Reshaping a nanobody against an Elusimicrobiota protein

The target was a cytoplasmic protein from an unclassified member of the Elusimicrobiota, and the sequence used may be just one domain of it. The site was a patch of helices, strands and loops, rich in charged side chains.

Target sequence: MNKKLLFMIFTDEACKQNHAFMYALECHKKGNKVRIILEGPAAACLNRLPEDGKFSGLFKLAKKNGLIEGVCKTAAGGCSTNKKARNVARMTEAEGLELISDLNGHAGIGRFIKNGYQVLVF

Starting binder, a nanobody of 118 residues: QVQLVESGGGLVRPGGSLRLSCAASGSISIFSYMGWYRQAPGKQRELVARIYRNGVTEYADSVKGRFTISRDNAKNAVYLQMNSLKPEDTAVYYCNAINRRLVGREYWGQGTQVTVSS

Computed backbone of the complex, before any changes:
């Protein structure tokens, strides 16, 4: 398959986050171009990495395959004084991932639409 | 359009060392990461090492402690120091980079052969 798919993940629901990563990995294995952006409440999914082995495995595999585009900077609290919010931004950087802010501090999708990506929202 | 050119491959005995270089034709500061993949005959291409823009590095389990990735932004180059080479490291090594601002555009070099044998 030769589709271009952008997985925009907003949900804070762990089951939906797991499935979004599972679908992204499935589509990638089938030969599609897949990118994942973590937006809104989903940015906090990085907090699951040390405590949830299944999610950690999915996340690491997606990252090794280069699927994780980045995390919305505003959602990660990159400018916040809140310790918990700043921790997500620090975890993002510790993973080498981008804090995306090209849409007024948020992660935009326009460049993907222009390049023929289909957007799947979770 | 940035081009990536690998060099430094060759034939080496087990236990030996090689240093791979990847020269970019333009600034590497635009990349979210650069790295090295390898592909042995009949196998799928696998990640060997990666260095992110902020300096964080990542290695395959099979090369940890033996291989070191480094970057020189002034020379627009990335290096892979390969020590304690084993026959299992025999593969074509590819330099890779990604520019996430260009919709995650991927760049690949032509590959350089590394052969480890007695």
């Amino acid at each position: 398959m030769n589709k271009k798919l952008l997985f925009m993940i907003f949900t804070d629901e762990a089951c939906k986050q797991n499935h979004a990563f599972m679908y992204a990995l499935e589509c990638h294995k089938k030969g599609n171009k897949v990118r994942i952006i973590l937006e809104g409440p989903a940015a906090a999914c990085l907090n699951r990495l040390p405590e949830d082995g299944k999610f950690s495995g999915l996340f690491k595999l997606a990252k090794k395959n280069g699927l994780i585009e980045g995390v919305c900077k505003t959602a990660a609290g990159g400018c916040s004084t809140n310790k918990k919010a700043r921790n997500v931004a620090r975890m993002t950087e510790a993973e080498g991932l981008e804090l995306i802010s090209d849409l007024n501090g948020h992660a935009g999708i326009g460049r993907f639409i222009k390049n023929g990506y289909q957007v799947l929202v979770f | 359009q940035v081009q990536l050119v690998e060099s430094g491959g060759g034939l080496v005995r087990p236990g030996g060392s090689l240093r791979l270089s990847c020269a970019a034709s333009g600034s590497i500061s635009i990349f979210s990461y650069m790295g090295w993949y390898r592909q042995a005959p009949g196998k799928q291409r696998e990640l060997v090492a990666r260095i992110y823009r902020n300096g964080v590095t990542e290695y395959a389990d099979s090369v940890k402690g033996r291989f070191t990735i480094s970057r020189d932004n002034a020379k627009n180059a990335v290096y892979l120091q390969m020590n304690s080479l084993k026959p299992e490291d025999t593969a074509v090594y590819y330099c890779n980079a990604i520019n996430r601002r260009l919709v995650g555009r991927e760049y690949w070099g032509q590959g350089t052969q590394v052969t480890v044998s007695s």

Residues are numbered sequentially along each chain, with no antibody numbering scheme. On the target, the site included a stretch from Lys63 to Glu69, another from Glu93 to Glu98, the strand residues Lys33 and Arg35, and a group made up of Arg111, Phe112, Asn115 and Tyr117.

All structures and binding effects here were predicted by computer, and none should be taken as a laboratory result. Each step made one or more swaps in the binder and was compared with the parent, the best design up to that point.

Step 1. R53D reversed a charge in CDR2, where Arg53 formed a salt bridge with the target's Glu98. The swap was computed to be strongly unfavorable, and the starting design remained the parent. The variant could not be placed reliably on the target. Most likely, putting one carboxylate opposite another turned an attraction into a repulsion.

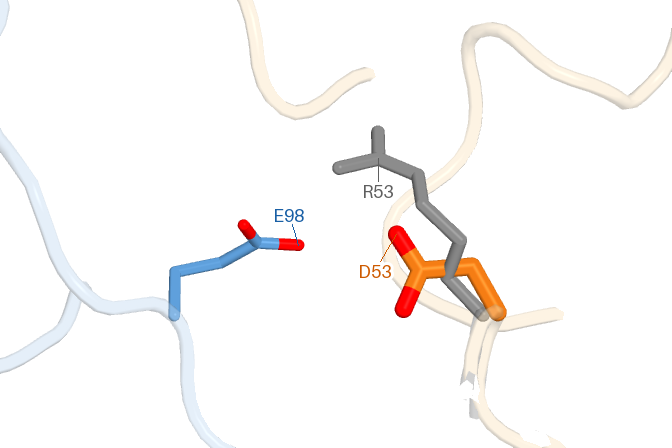
R53D beside the target's Glu98, with the variant laid onto the parent's pose, the old side chain in gray, the new one in orange and target residues in blue. The close-ups each come from a single predicted structure, whose polar contacts are dashed; only those that persist from model to model count as bonds in the text.

Step 2. F31L trimmed a CDR1 phenylalanine that had no lasting contact with the target. This was computed to be unfavorable and was dropped. Leu31 made no consistent contact either. Elsewhere, the binder's Ser32 lost its hydrogen bond to the target's Glu98, and the binder's Arg100 lost one to the backbone of Gly66 while moving away from the like-charged Arg35. These mixed shifts offered no clear explanation.

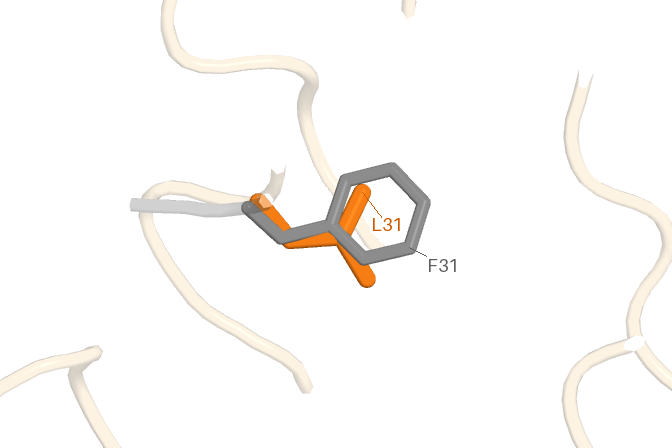
F31L, with no target residue close enough to be drawn.

Step 3. I30S in CDR1 came with L102I and V103P in CDR3. Ile30 and Leu102 had no regular contacts, while Val103 rested against the target's Arg111, Phe112, Asn115 and Tyr117. Together the swaps were computed to be strongly favorable, and all three entered the parent. Pro103 kept that packing and added a backbone hydrogen bond to Tyr117, Ile102 grazed Asn115, and Ser30 stayed clear. The binder's Arg100 gained a salt bridge with the target's Glu98, and its Arg101 a backbone hydrogen bond to Arg111. Proline restricts the backbone and may have steadied the loop, though its share of the gain could not be separated. The contacts lost in step 2 vanished here too, so they were evidently dispensable.

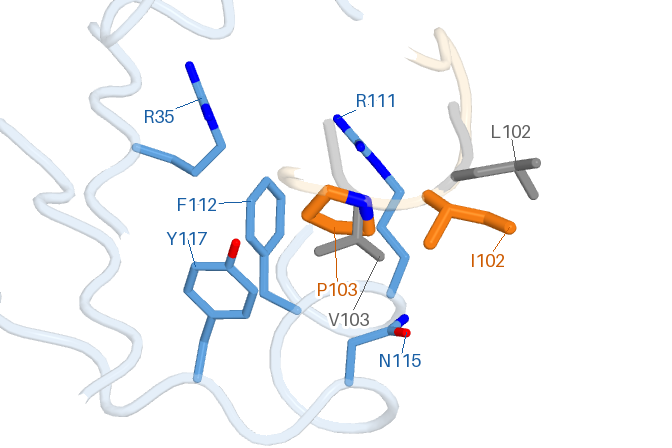
V103P and L102I with the target's Arg35, Arg111, Phe112, Asn115 and Tyr117.

Step 4. I98L moved a side-chain branch in CDR3, at a residue that only brushed the target's Arg35. The change was computed to be favorable and was carried forward. Leu98 touched Arg35 just as lightly, but the binder's Tyr33 now settled against the target's Gly66. The benefit was probably indirect, with leucine's shape helping to position its neighbors.

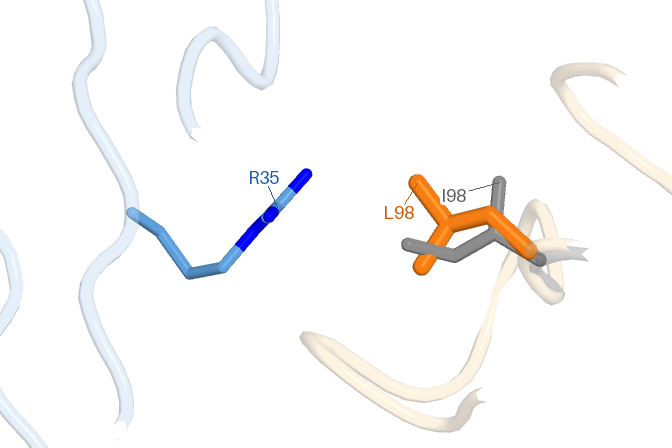
I98L near the target's Arg35.

Step 5. V56D put an acid in place of a CDR2 valine that lay against the target's Gly96. The effect was computed to be highly unfavorable, so the parent kept valine. No dependable binding pose emerged. Glycine leaves its backbone exposed for close packing, and a carboxylate there would probably have to shed water in an already acidic stretch.

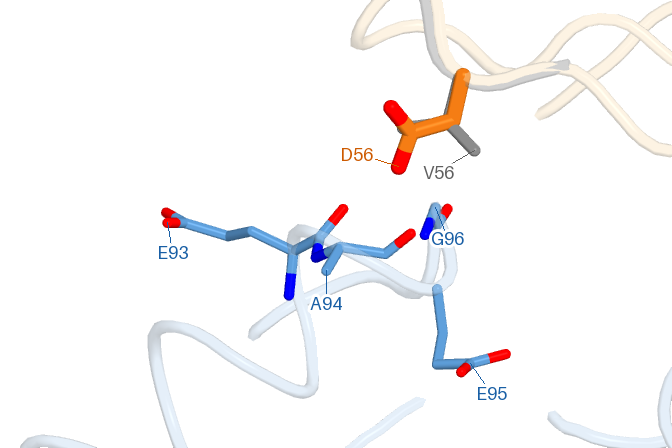
V56D laid onto the parent's pose, with the target's Glu93, Ala94, Glu95 and Gly96.

Step 6. R50E, Y52N and N54K rewrote much of CDR2. Arg50 had hydrogen-bonded to the backbone of the target's Lys63 and Lys64, Tyr52 had bonded to Lys63 and packed against it and Gly96, and Asn54 had bonded to the backbone of Glu93. Computed to be strongly unfavorable, the set was discarded. The binder adopted a different pose, in which Glu50 paired with the target's Arg111, Lys54 bonded to the backbone of Gly96, and Asn52 had no stable contact. Removing so many anchors at once probably undid the original fit.

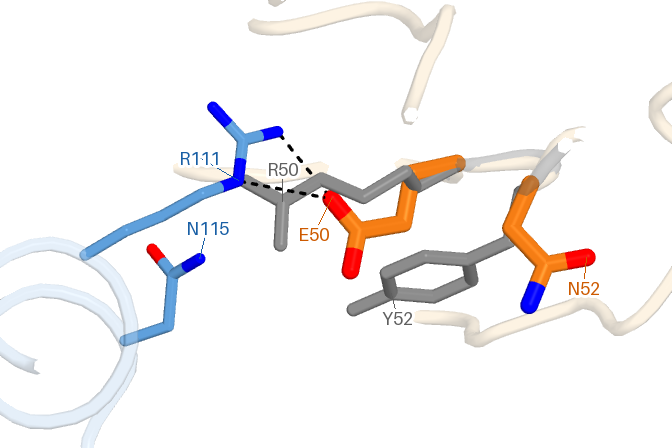
R50E and Y52N with the target's Arg111 and Asn115, the parent laid onto the variant's pose.

Step 7. V56N placed a neutral amide where the binder's Val56 met the target's Gly96. It was computed to be very unfavorable and was not kept. As with aspartate, the position of the binder became uncertain. Charge alone therefore could not account for both results, and the spot seemed to prefer a compact, nonpolar side chain.

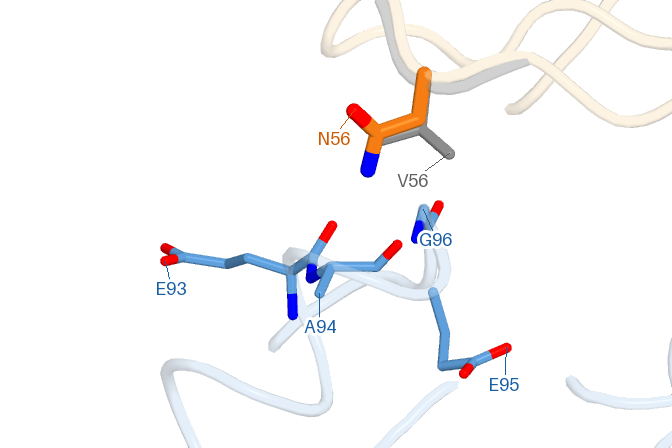
V56N laid onto the parent's pose, with the target's Glu93, Ala94, Glu95 and Gly96.

Step 8. P103I replaced the CDR3 proline that sat against the target's Arg111, Phe112, Asn115 and Tyr117 and made a backbone hydrogen bond to Tyr117. The outcome was computed to be unfavorable, and proline stayed. Ile103 reached Arg35 but gave up both Asn115 and the hydrogen bond. Across the interface, the binder's Tyr52 lost its bond to Lys63, its Val56 picked up Ala94, and its Glu58 drew near the like-charged Glu95. Proline's compact ring apparently seated the loop better than a larger hydrophobic group did.

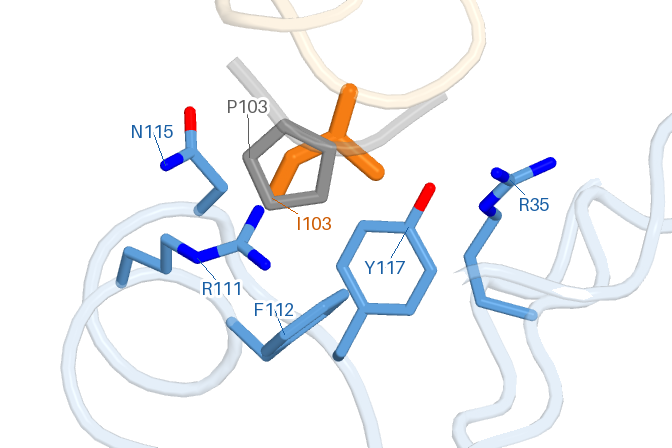
P103I with the target's Arg35, Arg111, Phe112, Asn115 and Tyr117.

Step 9. F31M in CDR1 was combined with N99D and R101D in CDR3. Phe31 and Asn99 had no persistent contacts, and Arg101 only skimmed the target's Arg111. This trio was computed to be favorable and became part of the parent. The new side chains touched no more than the old ones, but the binder's Arg100 gained a backbone hydrogen bond to Arg111, while its Glu58 moved close to the target's Glu95. A more negative CDR3 may have suited the basic surface around Arg111, although no swap was tested alone.

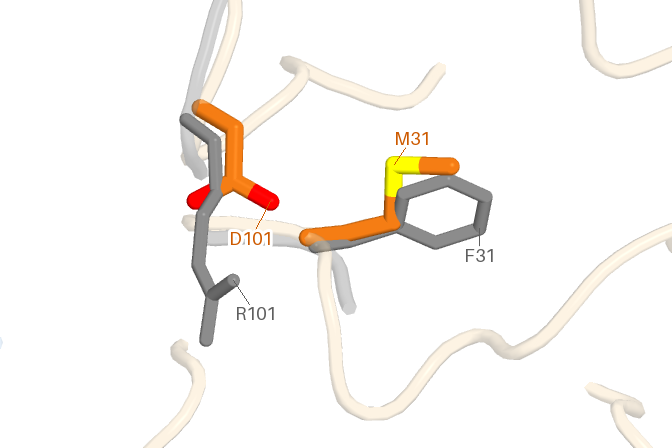
R101D and F31M, with no target residue close enough to be drawn.

Step 10. V56L, P103Y and G104A enlarged three interface residues. Val56 covered the target's Gly96, Pro103 nestled among Arg111, Phe112, Asn115 and Tyr117, and Gly104 used its backbone to hydrogen-bond to Lys33. The combination was computed to be strongly unfavorable, leaving the parent unchanged. No convincing pose was found. Extra bulk at close-fitting positions was a plausible cause, but it could not be pinned on any one swap.

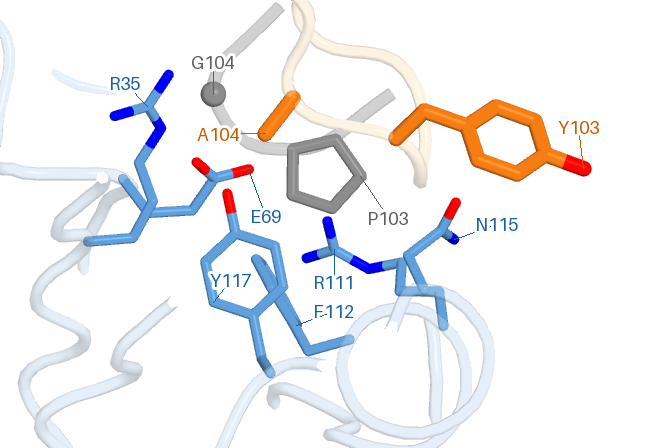
P103Y and G104A with the target's Arg35, Glu69, Arg111, Phe112, Asn115 and Tyr117.

Step 11. Y52I exchanged the CDR2 tyrosine that hydrogen-bonded to the target's Lys63 and leaned on Gly96. This single swap was computed to be highly unfavorable and was set aside. Ile52 still touched Gly96 and added Leu97, but could not bond to Lys63. The binder also lost Tyr33's packing on Gly66 and the hydrogen bonds from Arg50 to the Lys64 backbone and from Asn54 to the Glu93 backbone. Tyrosine's long ring and polar tip probably held this whole network in register.

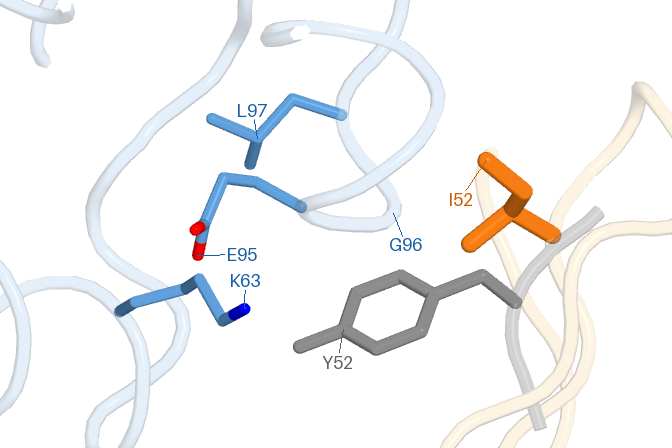
Y52I with the target's Lys63, Glu95, Gly96 and Leu97.

Step 12. S32K, N54R and G104N changed one residue in each CDR. Ser32 had grazed the target's Glu98, Asn54 had bonded to the backbone of Glu93, and the backbone of Gly104 had bonded to Lys33. The result was computed to be very unfavorable, and none was retained. Yet new contacts abounded. Lys32 formed a salt bridge with the target's Glu69, bonded to its backbone and touched Glu98. Arg54 paired with Glu93, and Asn104 pressed on Lys33 and Arg35 while hydrogen-bonding to Arg35 and Tyr117. Meanwhile the backbone bonds to Glu93 and Lys33 disappeared, as did the binder's Arg100 bond to Arg111 and Pro103 contact with Asn115. Exposed salt bridges often contribute little, and these may have been a poor trade for a close backbone fit.

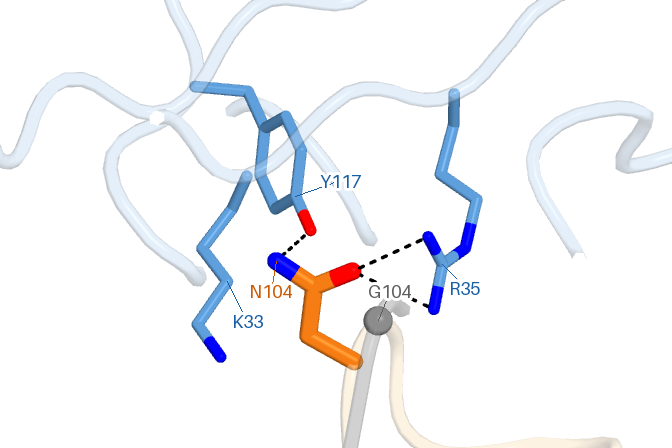
G104N with the target's Lys33, Arg35 and Tyr117.

Step 13. R50Y and E58L in CDR2 accompanied R100N in CDR3. Arg50 held the backbone of the target's Lys63 and Lys64, and Glu58 formed a salt bridge with Lys63 while lying near Glu95. Arg100 paired with Glu98 and made a backbone bond to Arg111. The three were computed to be strongly unfavorable and went no further. The variant had no trustworthy pose, probably because it gave up two salt bridges and a backbone anchor together.

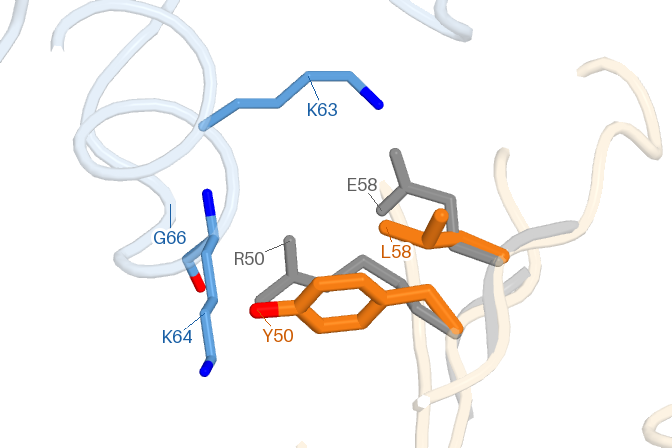
R50Y and E58L laid onto the parent's pose, with the target's Lys63, Lys64 and Gly66.

Step 14. R50Y, E58T and R100K revisited the same positions, which held the target's Lys63, Lys64, Glu98 and Arg111. This version was also computed to be strongly unfavorable, and the parent stood. Again the binder could not be placed with confidence. A polar residue at 58 and a positive charge at 100 were not enough. The shared R50Y was a suspect, though it was never tried alone.

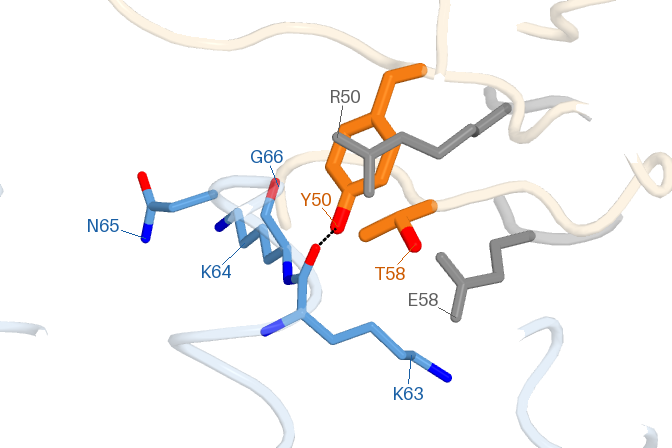
R50Y and E58T with the target's Lys63, Lys64, Asn65 and Gly66.

Step 15. L98T shortened the CDR3 leucine that lightly touched the target's Arg35 and Gly66. It was computed to be unfavorable, so leucine remained. Thr98 no longer made regular contact, the binder's Tyr33 left Gly66, and its Arg100 lost the backbone bond to Arg111. Like the original isoleucine, threonine branches close to the backbone, and neither supported the Tyr33 contact, which suggested that leucine's shape mattered.

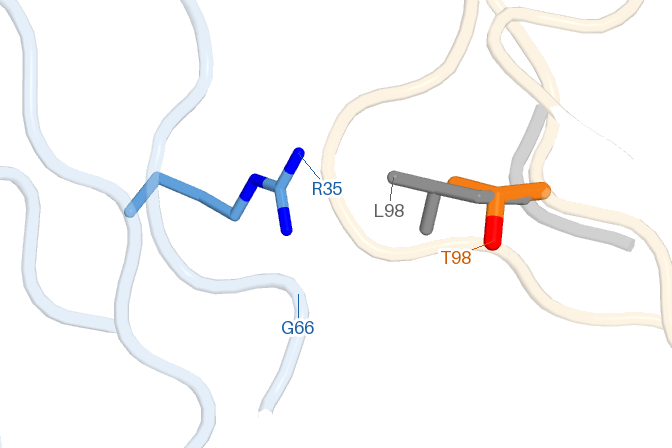
L98T near the target's Arg35 and Gly66.

Step 16. Y33E in CDR1 was joined by R53F and N54T in CDR2. The binder's Tyr33 lay on the target's Gly66, Arg53 paired with Glu98, and Asn54 bonded to the backbone of Glu93. The swaps were computed to be highly unfavorable and were left behind. No reliable pose was obtained. Losing the Arg53 salt bridge echoed step 1, but the other two changes may have contributed as well.

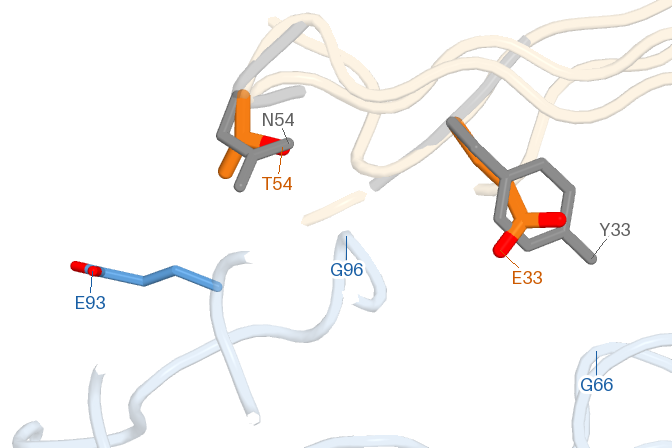
Y33E and N54T laid onto the parent's pose, with the target's Gly66, Glu93 and Gly96.

Step 17. R50K kept the positive charge of the CDR2 arginine that bonded to the backbone of the target's Lys63 and Lys64. The swap was computed to be unfavorable, and arginine was retained. Lys50 reached both backbone groups, although the binder's Arg100 lost its bond to Arg111. The local contacts did not explain the difference, but arginine's broader, flat tip may have fixed the geometry more firmly.

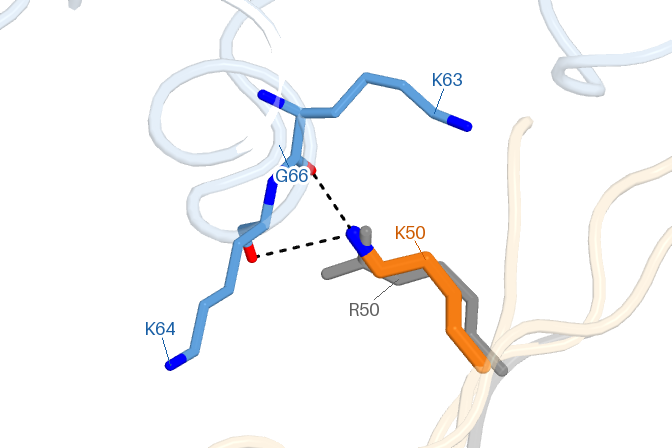
R50K with the target's Lys63, Lys64 and Gly66.

The best design was the parent that emerged from step 9, carrying I30S, F31M, I98L, N99D, R101D, L102I and V103P. Its interface was predicted with confidence, and it was computed to be far more favorable than the starting design.

Final sequence: QVQLVESGGGLVRPGGSLRLSCAASGSISSMSYMGWYRQAPGKQRELVARIYRNGVTEYADSVKGRFTISRDNAKNAVYLQMNSLKPEDTAVYYCNALDRDIPGREYWGQGTQVTVSS

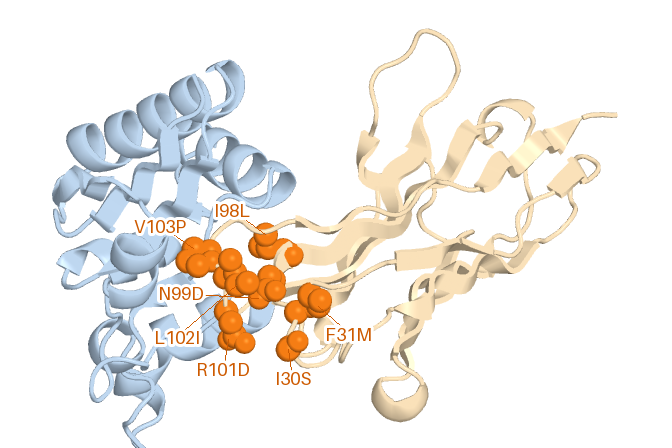
The final complex, with the target in pale blue, the binder in pale orange and the side chains that differ from the start as orange spheres.

For this target, the predictions favored leaving the binder's CDR2 intact. That meant arginine at 50 for the backbone of the target's Lys63 and Lys64, tyrosine at 52 to span Lys63 and Gly96, arginine at 53 for Glu98, and a compact, nonpolar valine at 56 over Gly96. The binder's Asn54 and Glu58 completed the network at the target's Glu93 and Lys63, though they were only ever changed alongside other residues.

In CDR3, the predictions favored proline at 103 against the target's Arg111, Phe112, Asn115 and Tyr117, and leucine at 98, which seemed to help the binder's Tyr33 onto Gly66. Evidence from grouped swaps also supported arginine at 100 for the target's Glu98, glycine at 104 beside its Lys33, and acids at 99 and 101. The changes to avoid, by these predictions, were an acid at binder position 53, polar residues at 56, loss of the tyrosine at 52, extra bulk at 103 and 104, and new salt bridges bought at the cost of backbone hydrogen bonds.